The target is a DUF4262 domain-containing protein from Actinomycetes.

Target sequence: MCFECENRDRSGYLERLRGGVAARGWLVQGVEGAGPYPPWAYTIGLSGYGLPELVVTGLPALAAGGLLNNLAAQVLRGSPPTAGERIQLPDGPLVEVVELTEPSVHLVFAAALYGPEIRALQLVHADAQGRFPWSPDYRDGRAGQPVLGPRHAH

Starting binder sequence: MKEYKLRFKDKEIKVRLRPSEDNVERIYVDVDSDEEYTEELEEEIIELFHMAQKFLLEKEEEE

In silico complex, binder last:
């Protein structure tokens, strides 16, 4: 047995993601920043079932992960939400669903696994006053939840 | 865990992986900036997060 072969590094990051998806059906990819940068989180794996991936911005990665893990499980048992739908999450925020127009640009690792034809839905959450990012009063003007697609026309 | 250094415009960026938890993989992007978040910075932050992810993907393909 080659000593250098045993001392070679683990599989790369993408291969770890593949393994996690294979083992659990999906995983959540978080992108966090220091200081003023709103976090990002998205699922990887729902595309393998022919379903859109789910996205949240502006929440800490583990809080977003809890929300996304729960909703992914529900989507696999039923149907995904649709763009424009408002959902009151149990013990959670009111959200409005936005479909991303260029999901492969934002969900880099999901696109790496499934190609550029993936779909994605962002769960856009309201602030403490029930306002959404497209309101000028959202978070008293402080923003902090990037919306990665156009709001569904009503 | 390895830390990668990048340049983004006039800023130095550090990208690293944090330990995963609760089925969440965590990429951490550290930017040396005193700026507060504003809507004017939103597009730059989106570009930054795209670049950090693409860089990590490219390192995987090279190795």
């Amino acid at each position: 047995m080659c000593f250098e072969c045993e001392n070679r590094d683990r599989s790369g990051y993408l291969e770890r993601l593949r393994g996690g998806v294979a083992a659990r059906g999906w995983l959540v990819q978080g992108v966090e920043g220091a200081g003023p940068y709103p976090p990002w989180a998205y699922t990887i794996g729902l595309s393998g079932y022919g379903l859109p991936e789910l996205v949240v911005t502006g929440l800490p990665a583990l809080a977003a992960g809890g929300l996304l893990n729960n909703l992914a499980a529900q989507v696999l048992r039923g149907s995904p939400p649709t763009a424009g739908e408002r959902i009151q999450l149990p013990d959670g925020p009111l959200v409005e669903v936005v479909e991303l127009t260029e999901p492969s640009v934002h969900l880099v690792f999901a696109a790496a696994l499934y190609g550029p034809e993936i779909r994605a839905l962002q769960l856009v959450h309201a602030d403490a006053q029930g306002r959404f990012p497209w309101s000028p009063d959202y978070r008293d003007g402080r923003a902090g939840q990037p919306v990665l697609g156009p709001r569904h026309a009503h | 865990m390895k830390e990668y250094k990048l340049r983004f415009k006039d800023k130095e960026i550090k990208v690293r992986l944090r330990p995963s938890e609760d089925n969440v993989e965590r990429i951490y992007v550290d930017v040396d900036s005193d700026e507060e978040y504003t809507e004017e910075l939103e597009e730059e932050i989106i570009e930054l997060f795209h670049m950090a992810q693409k860089f990590l993907l490219e390192k995987e393909e090279e190795e």

Every structure and outcome here is a computed prediction; nothing has been measured in a lab.

## Round 1

Is binding impaired by E25F, F49M and E61N? E25, on the binder's third strand, pairs with the target's backbone and touches its L17. In the binder's helix, F49 rests on target V31, Y37 and W40, while E61 has no steady partner.

Prediction: no, it's preserved. F25 keeps the pairing and adds target Y13, R16 and L27, but M49 loses target Y37. Gains and losses may cancel. The starting design remains the parent sequence, the best so far.

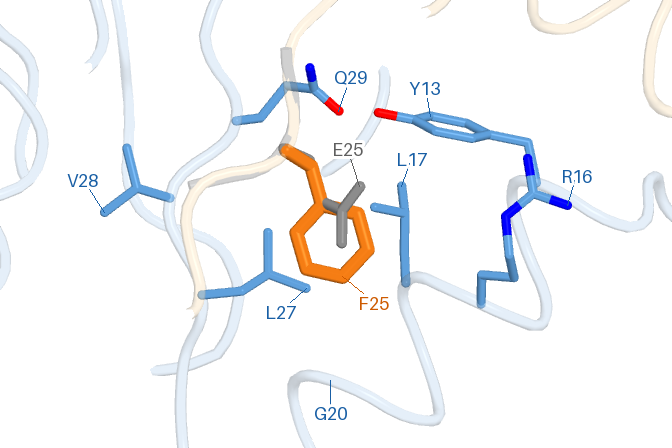
E25F near target Y13, L17 and L27, with the old side chain gray, the new one orange and target residues blue. The close-ups each come from a single predicted structure, whose polar contacts are dashed; only those that persist from model to model count as bonds in the text.

## Round 2

What impact do Y37L, F49L and Q53V have on binding strength? The binder's loop residue Y37 nestles against target P36, P38, A143 and G144. F49 and Q53 share target V31, and Q53 hydrogen-bonds to target Y42.

Prediction: binding strength drops sharply, and the complex cannot be modelled reliably. Losing two aromatic rings and a hydrogen bond at once may strip away too much.

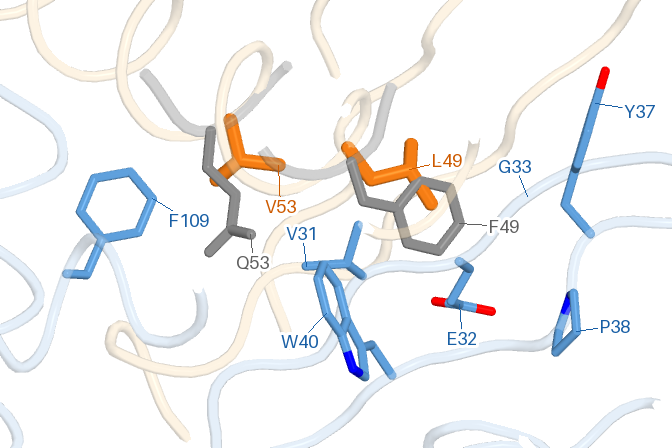
F49L and Q53V laid onto the parent's pose, near target V31, W40 and F109.

## Round 3

Would Y28K, E39D and Q53A count as affinity-maturing? The binder's strand residue Y28 lies along target E32, G33 and A34. E39 touches target A143, and Q53 bonds to target Y42.

Prediction: no, affinity stays about flat. K28 retains only E32, D39 loses its contact, and A53 still reaches target V108 and F109. The Y42 bond appears dispensable here.

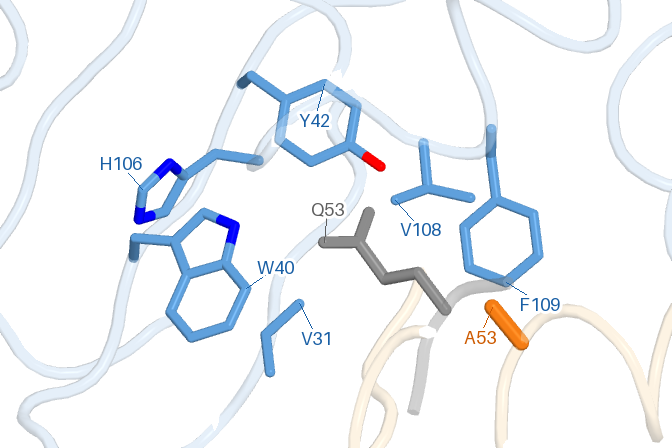
Q53A among target Y42, V108 and F109.

## Round 4

Do N23K and E25R leave binding intact? Just before the binder's third strand, N23 hydrogen-bonds to target R24, N69 and the backbone of W26 and V28. E25 touches target L17.

Prediction: no, they impair it. R25 gains a bond to target Y13, but K23 merely leans on R24. The lost bonds are a likely cause, and two new positive charges near target arginines may add to it.

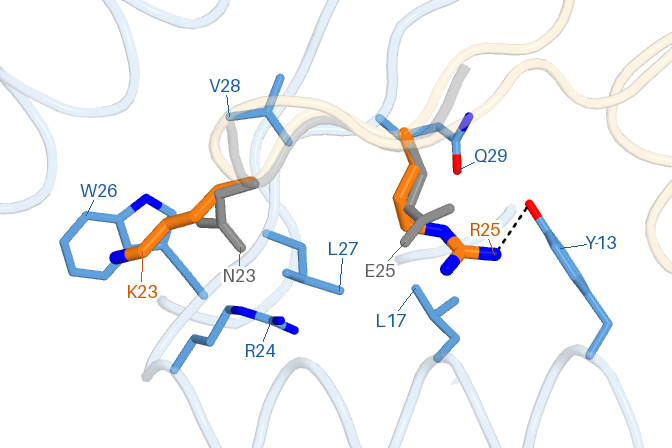
E25R and N23K near target Y13, R24, W26 and V28.

## Round 5

Is binding impaired by R26N and E39D? The binder's strand residue R26 forms a salt bridge with target E32 and touches L62. E39, in the helix, contacts target A143.

Prediction: yes, impaired. N26 offers E32 a neutral hydrogen bond, and D39 only grazes A143. Since round 3 tolerated E39D, the lost charge pair is the stronger suspect.

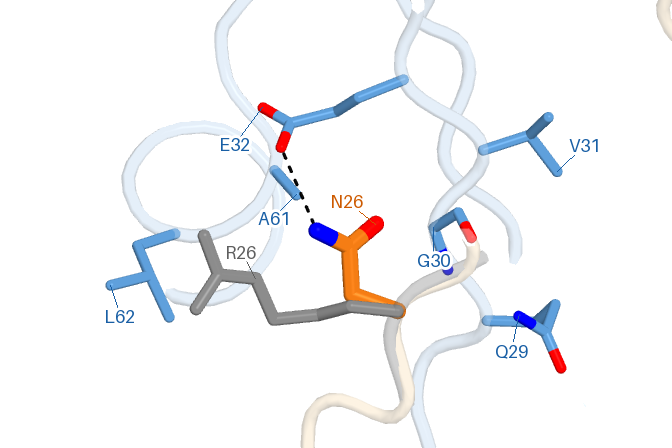
R26N beside target E32 and L62.

## Round 6

How do D22E and Y37F affect binding strength? Both sit in binder loops: D22's backbone bonds to target N69, and Y37 lies against target P36, P38, A143 and G144.

Prediction: binding strength falls steeply, with no trustworthy bound arrangement. One mutation adds a methylene and the other removes a hydroxyl, and the parent's contacts don't explain so large an effect.

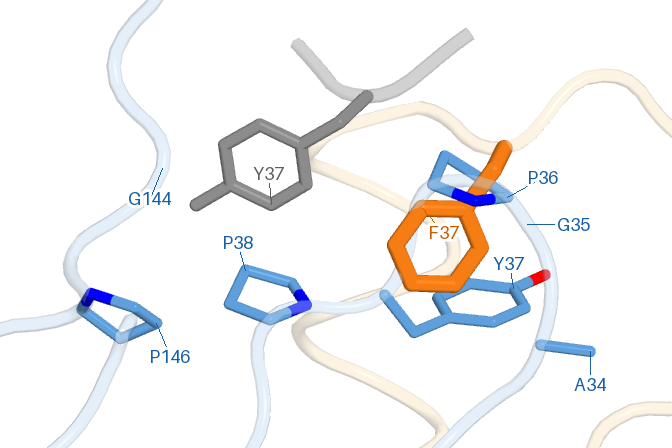
Y37F laid onto the parent's pose, near target P36, P38 and G144.

## Round 7

Would E21M and E25K mature affinity? The binder's loop residue E21 touches target L62, and E25 sits against target L17.

Prediction: no, they erode it severely, leaving the binder's placement uncertain. As in round 4, a positive charge at position 25 accompanies a loss, perhaps because target R16 is close. E21M could also be responsible.

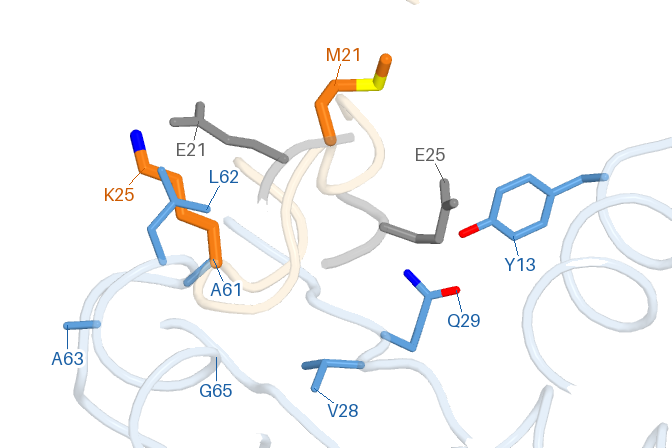
E25K and E21M laid onto the parent's pose, near target Y13, Q29 and L62.

## Round 8

Does binding survive D22F, I45P and L56T? D22 bonds to target N69 through its backbone. In the binder's helix, I45 covers target Y37 and P38, and L56 meets target Y13 and F109.

Prediction: it is weakened. F22 keeps its bond, but P45 loses P38 and T56 loses Y13. The binder's Y37 also slips off target P38, A143 and G144. Proline lacks the backbone hydrogen a helix needs, so it plausibly distorts this region.

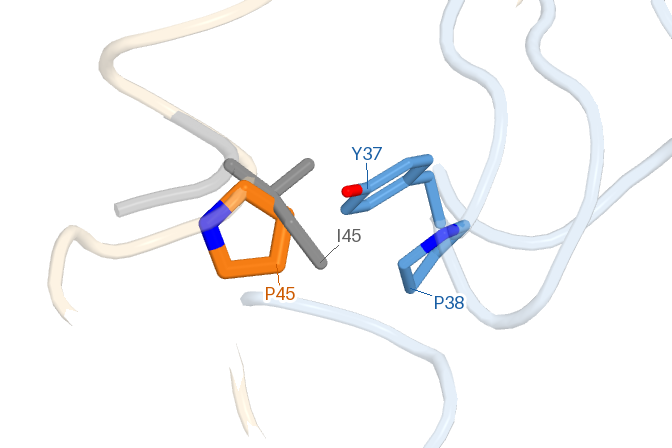
I45P next to target Y37 and P38.

## Round 9

Is binding impaired by E25F, F49M and H50I? E25 touches target L17, and F49 touches target V31, Y37 and W40. Next along the binder's helix, H50 contacts target W40 and V105 and hydrogen-bonds to H106.

Prediction: not at all; it's enhanced. F25 lies on target L17 and L27, M49 on V31 and W40, and I50 on W40 and H106. The binder's E60 gains a salt bridge to target R16.

Nonpolar side chains probably suit these oily patches. The comparison with round 1 points toward H50I, although that variant also carried E61N. All three mutations enter the parent sequence.

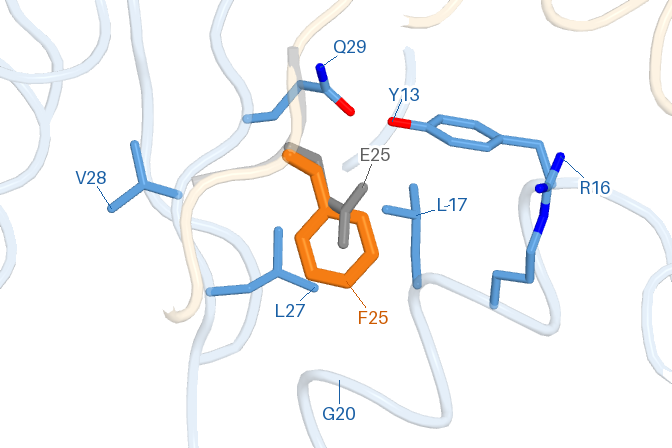
E25F beside target L17 and L27.

## Round 10

What do D22G, V29I and E63Q do to binding strength? The binder's D22 now forms a salt bridge with target R24. Its strand residue V29 pairs with the backbone of target E32 and A34, and E63, at the tail, has no stable contact.

Prediction: binding strength increases. I29 keeps the pairing and reaches target V31, G22 gives up the salt bridge, and Q63 just brushes target R10 and S11. Isoleucine's extra carbon may fill a gap, or glycine may relax the loop. All three are carried forward.

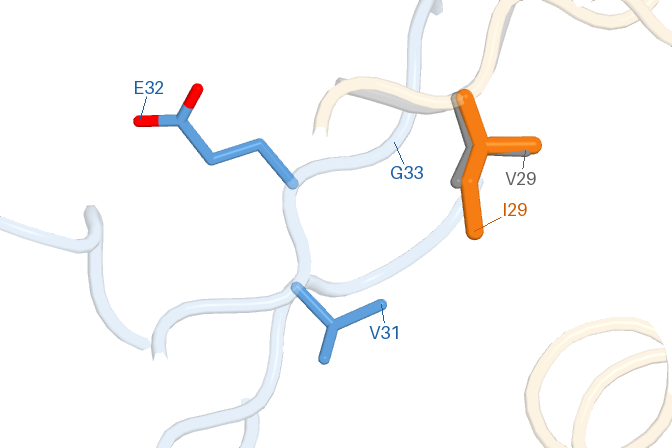
V29I alongside target V31 and E32.

## Round 11

Are I45F, Q53F and K54L affinity-maturing? Along the binder's helix, I45 touches target Y37, Q53 bonds to target Y42 and the H106 backbone, and K54 rests on target V108.

Prediction: no, they erode affinity badly. F45 adds target P38, L54 stays on V108, and F53 trades its hydrogen bonds for contact with target W40. Meanwhile the binder's I46 and I50 lose W40, and M49 loses V31. The bulky rings may prop the helix away from the target.

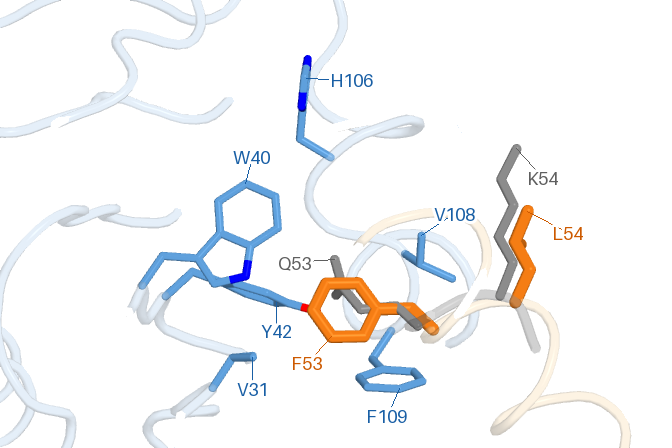
Q53F and K54L near target W40, Y42 and V108.

## Round 12

Do R18Y, R26L and Y28S leave binding intact? The binder's R18, in a loop, and R26 both form salt bridges with target E32. Y28 touches target E32 and A34.

Prediction: no, they impair it. Y18 only skims target R16, L26 contacts G30 and E32, and S28 keeps just E32. That acidic residue loses both positive partners, a likely cost.

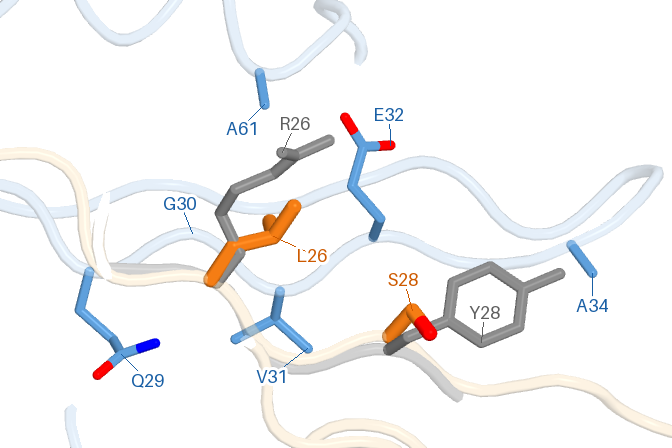
R26L and Y28S around target G30, E32 and A34.

## Round 13

Is binding impaired by Y28Q and L56K? The binder's Y28 spans target E32 and A34, and L56 sits on target F109.

Prediction: yes, impaired. Q28 bonds to E32's backbone and K56 still touches F109, but the binder's I29 loses its backbone bond to target A34. The strand pairing may fray, and lysine may suit the aromatic surface less well than leucine.

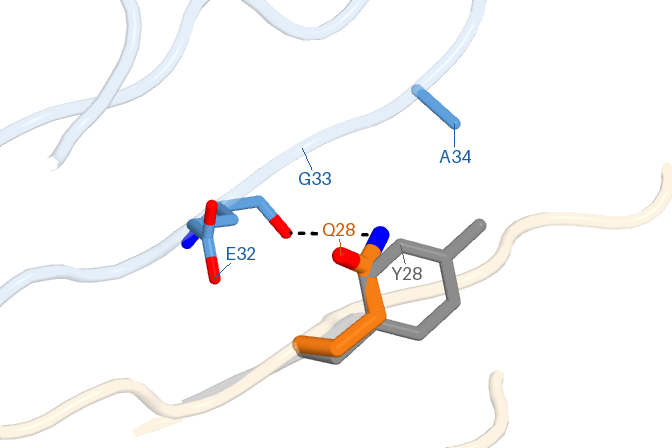
Q28, introduced by Y28Q, beside target E32, G33 and A34.

## Round 14

How does binding strength respond to V24H and R26N? On the binder's third strand, V24 touches target V28, and R26 pairs with the charge of target E32.

Prediction: binding strength decreases. H24 leaves V28 for target G65 and N69, and the binder's N23 loses its bond to target W26. N26 again replaces the salt bridge with a hydrogen bond. Both mutations plausibly loosen the strand's grip.

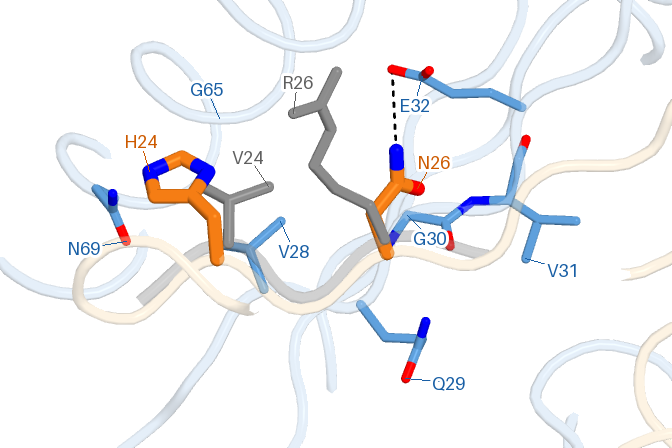
R26N and V24H near target V28, E32 and N69.

## Round 15

Would I27V and I45A count as affinity-maturing? The binder's strand residue I27 touches target Q29 and F109, and its helix residue I45 touches target Y37.

Prediction: yes, they mature affinity. V27 keeps its backbone bonds and contacts target Y13, V31 and F109. A45 still meets target Y37, which gains contact with the binder's Y37 and a hydrogen bond to its E44. Smaller side chains may let the surfaces settle together. Both join the parent sequence.

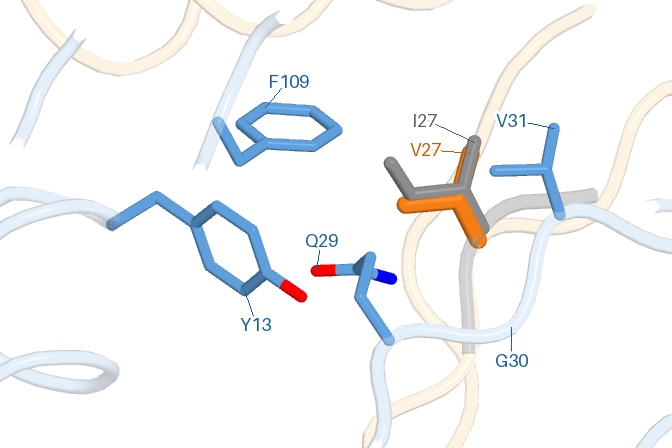
I27V among target Y13, V31 and F109.

## Round 16

Do Y37E, E42N and M49F leave binding intact? The binder's Y37 lies against target P36, Y37, P38, A143 and G144. In the helix, E42 touches target P146, and M49 touches target V31, P39 and W40.

Prediction: no, they impair it. E37 swaps its packing for salt bridges to target R139 and R142. N42 keeps P146, and F49 spreads onto target E32, G33, Y37 and P38. Exposed charge pairs may be poor compensation for the tyrosine's fit.

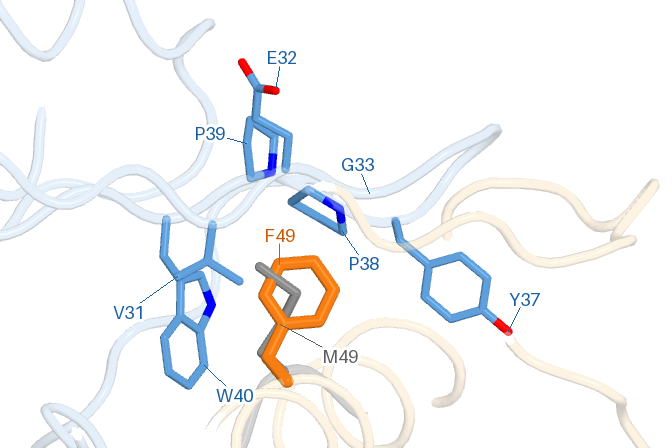
M49F near target V31, Y37, P39 and W40.

## What this target wants

The best design comes from round 15 and carries D22G, E25F, I27V, V29I, I45A, F49M, H50I and E63Q. It is predicted to bind far better than the start, with a confidently modelled interface.

Final binder sequence: MKEYKLRFKDKEIKVRLRPSEGNVFRVYIDVDSDEEYTEELEEEAIELMIMAQKFLLEKEEEQ

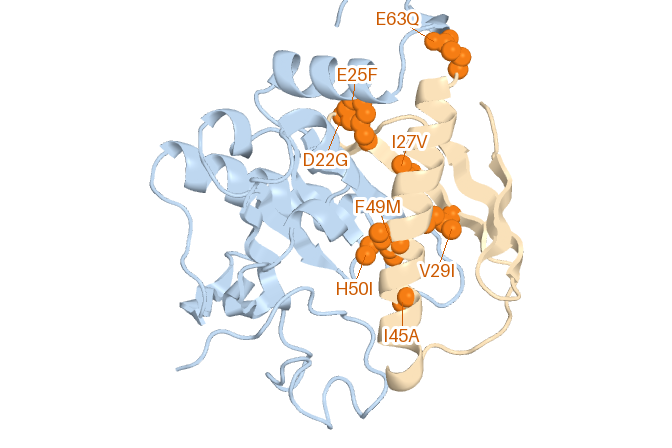
The final complex, with the target pale blue, the binder pale orange and the mutated side chains as orange spheres.

Because mutations came in groups, preferences at single positions are inferences. The predictions favor a binder strand that pairs with the target's backbone from V28 to A34, with N23 hydrogen-bonding at its entrance. Along it they favor nonpolar V24, F25, V27 and I29, while binder R18 and R26 supply positive charge to target E32.

On the binder's helix, they favor a small residue at 45 beside target Y37, moderately sized nonpolar M49 and I50 against target W40, and leucines at 56 and 57 against target F109. Position 53 accommodates glutamine or alanine. In the preceding loop they favor tyrosine at 37, since every variant replacing it fares worse.

The predictions argue against positive charge at binder positions 23 and 25, removing the arginine at 26, proline within the helix, and bulky rings at 45 and 53. A close fit appears to matter more here than added bulk.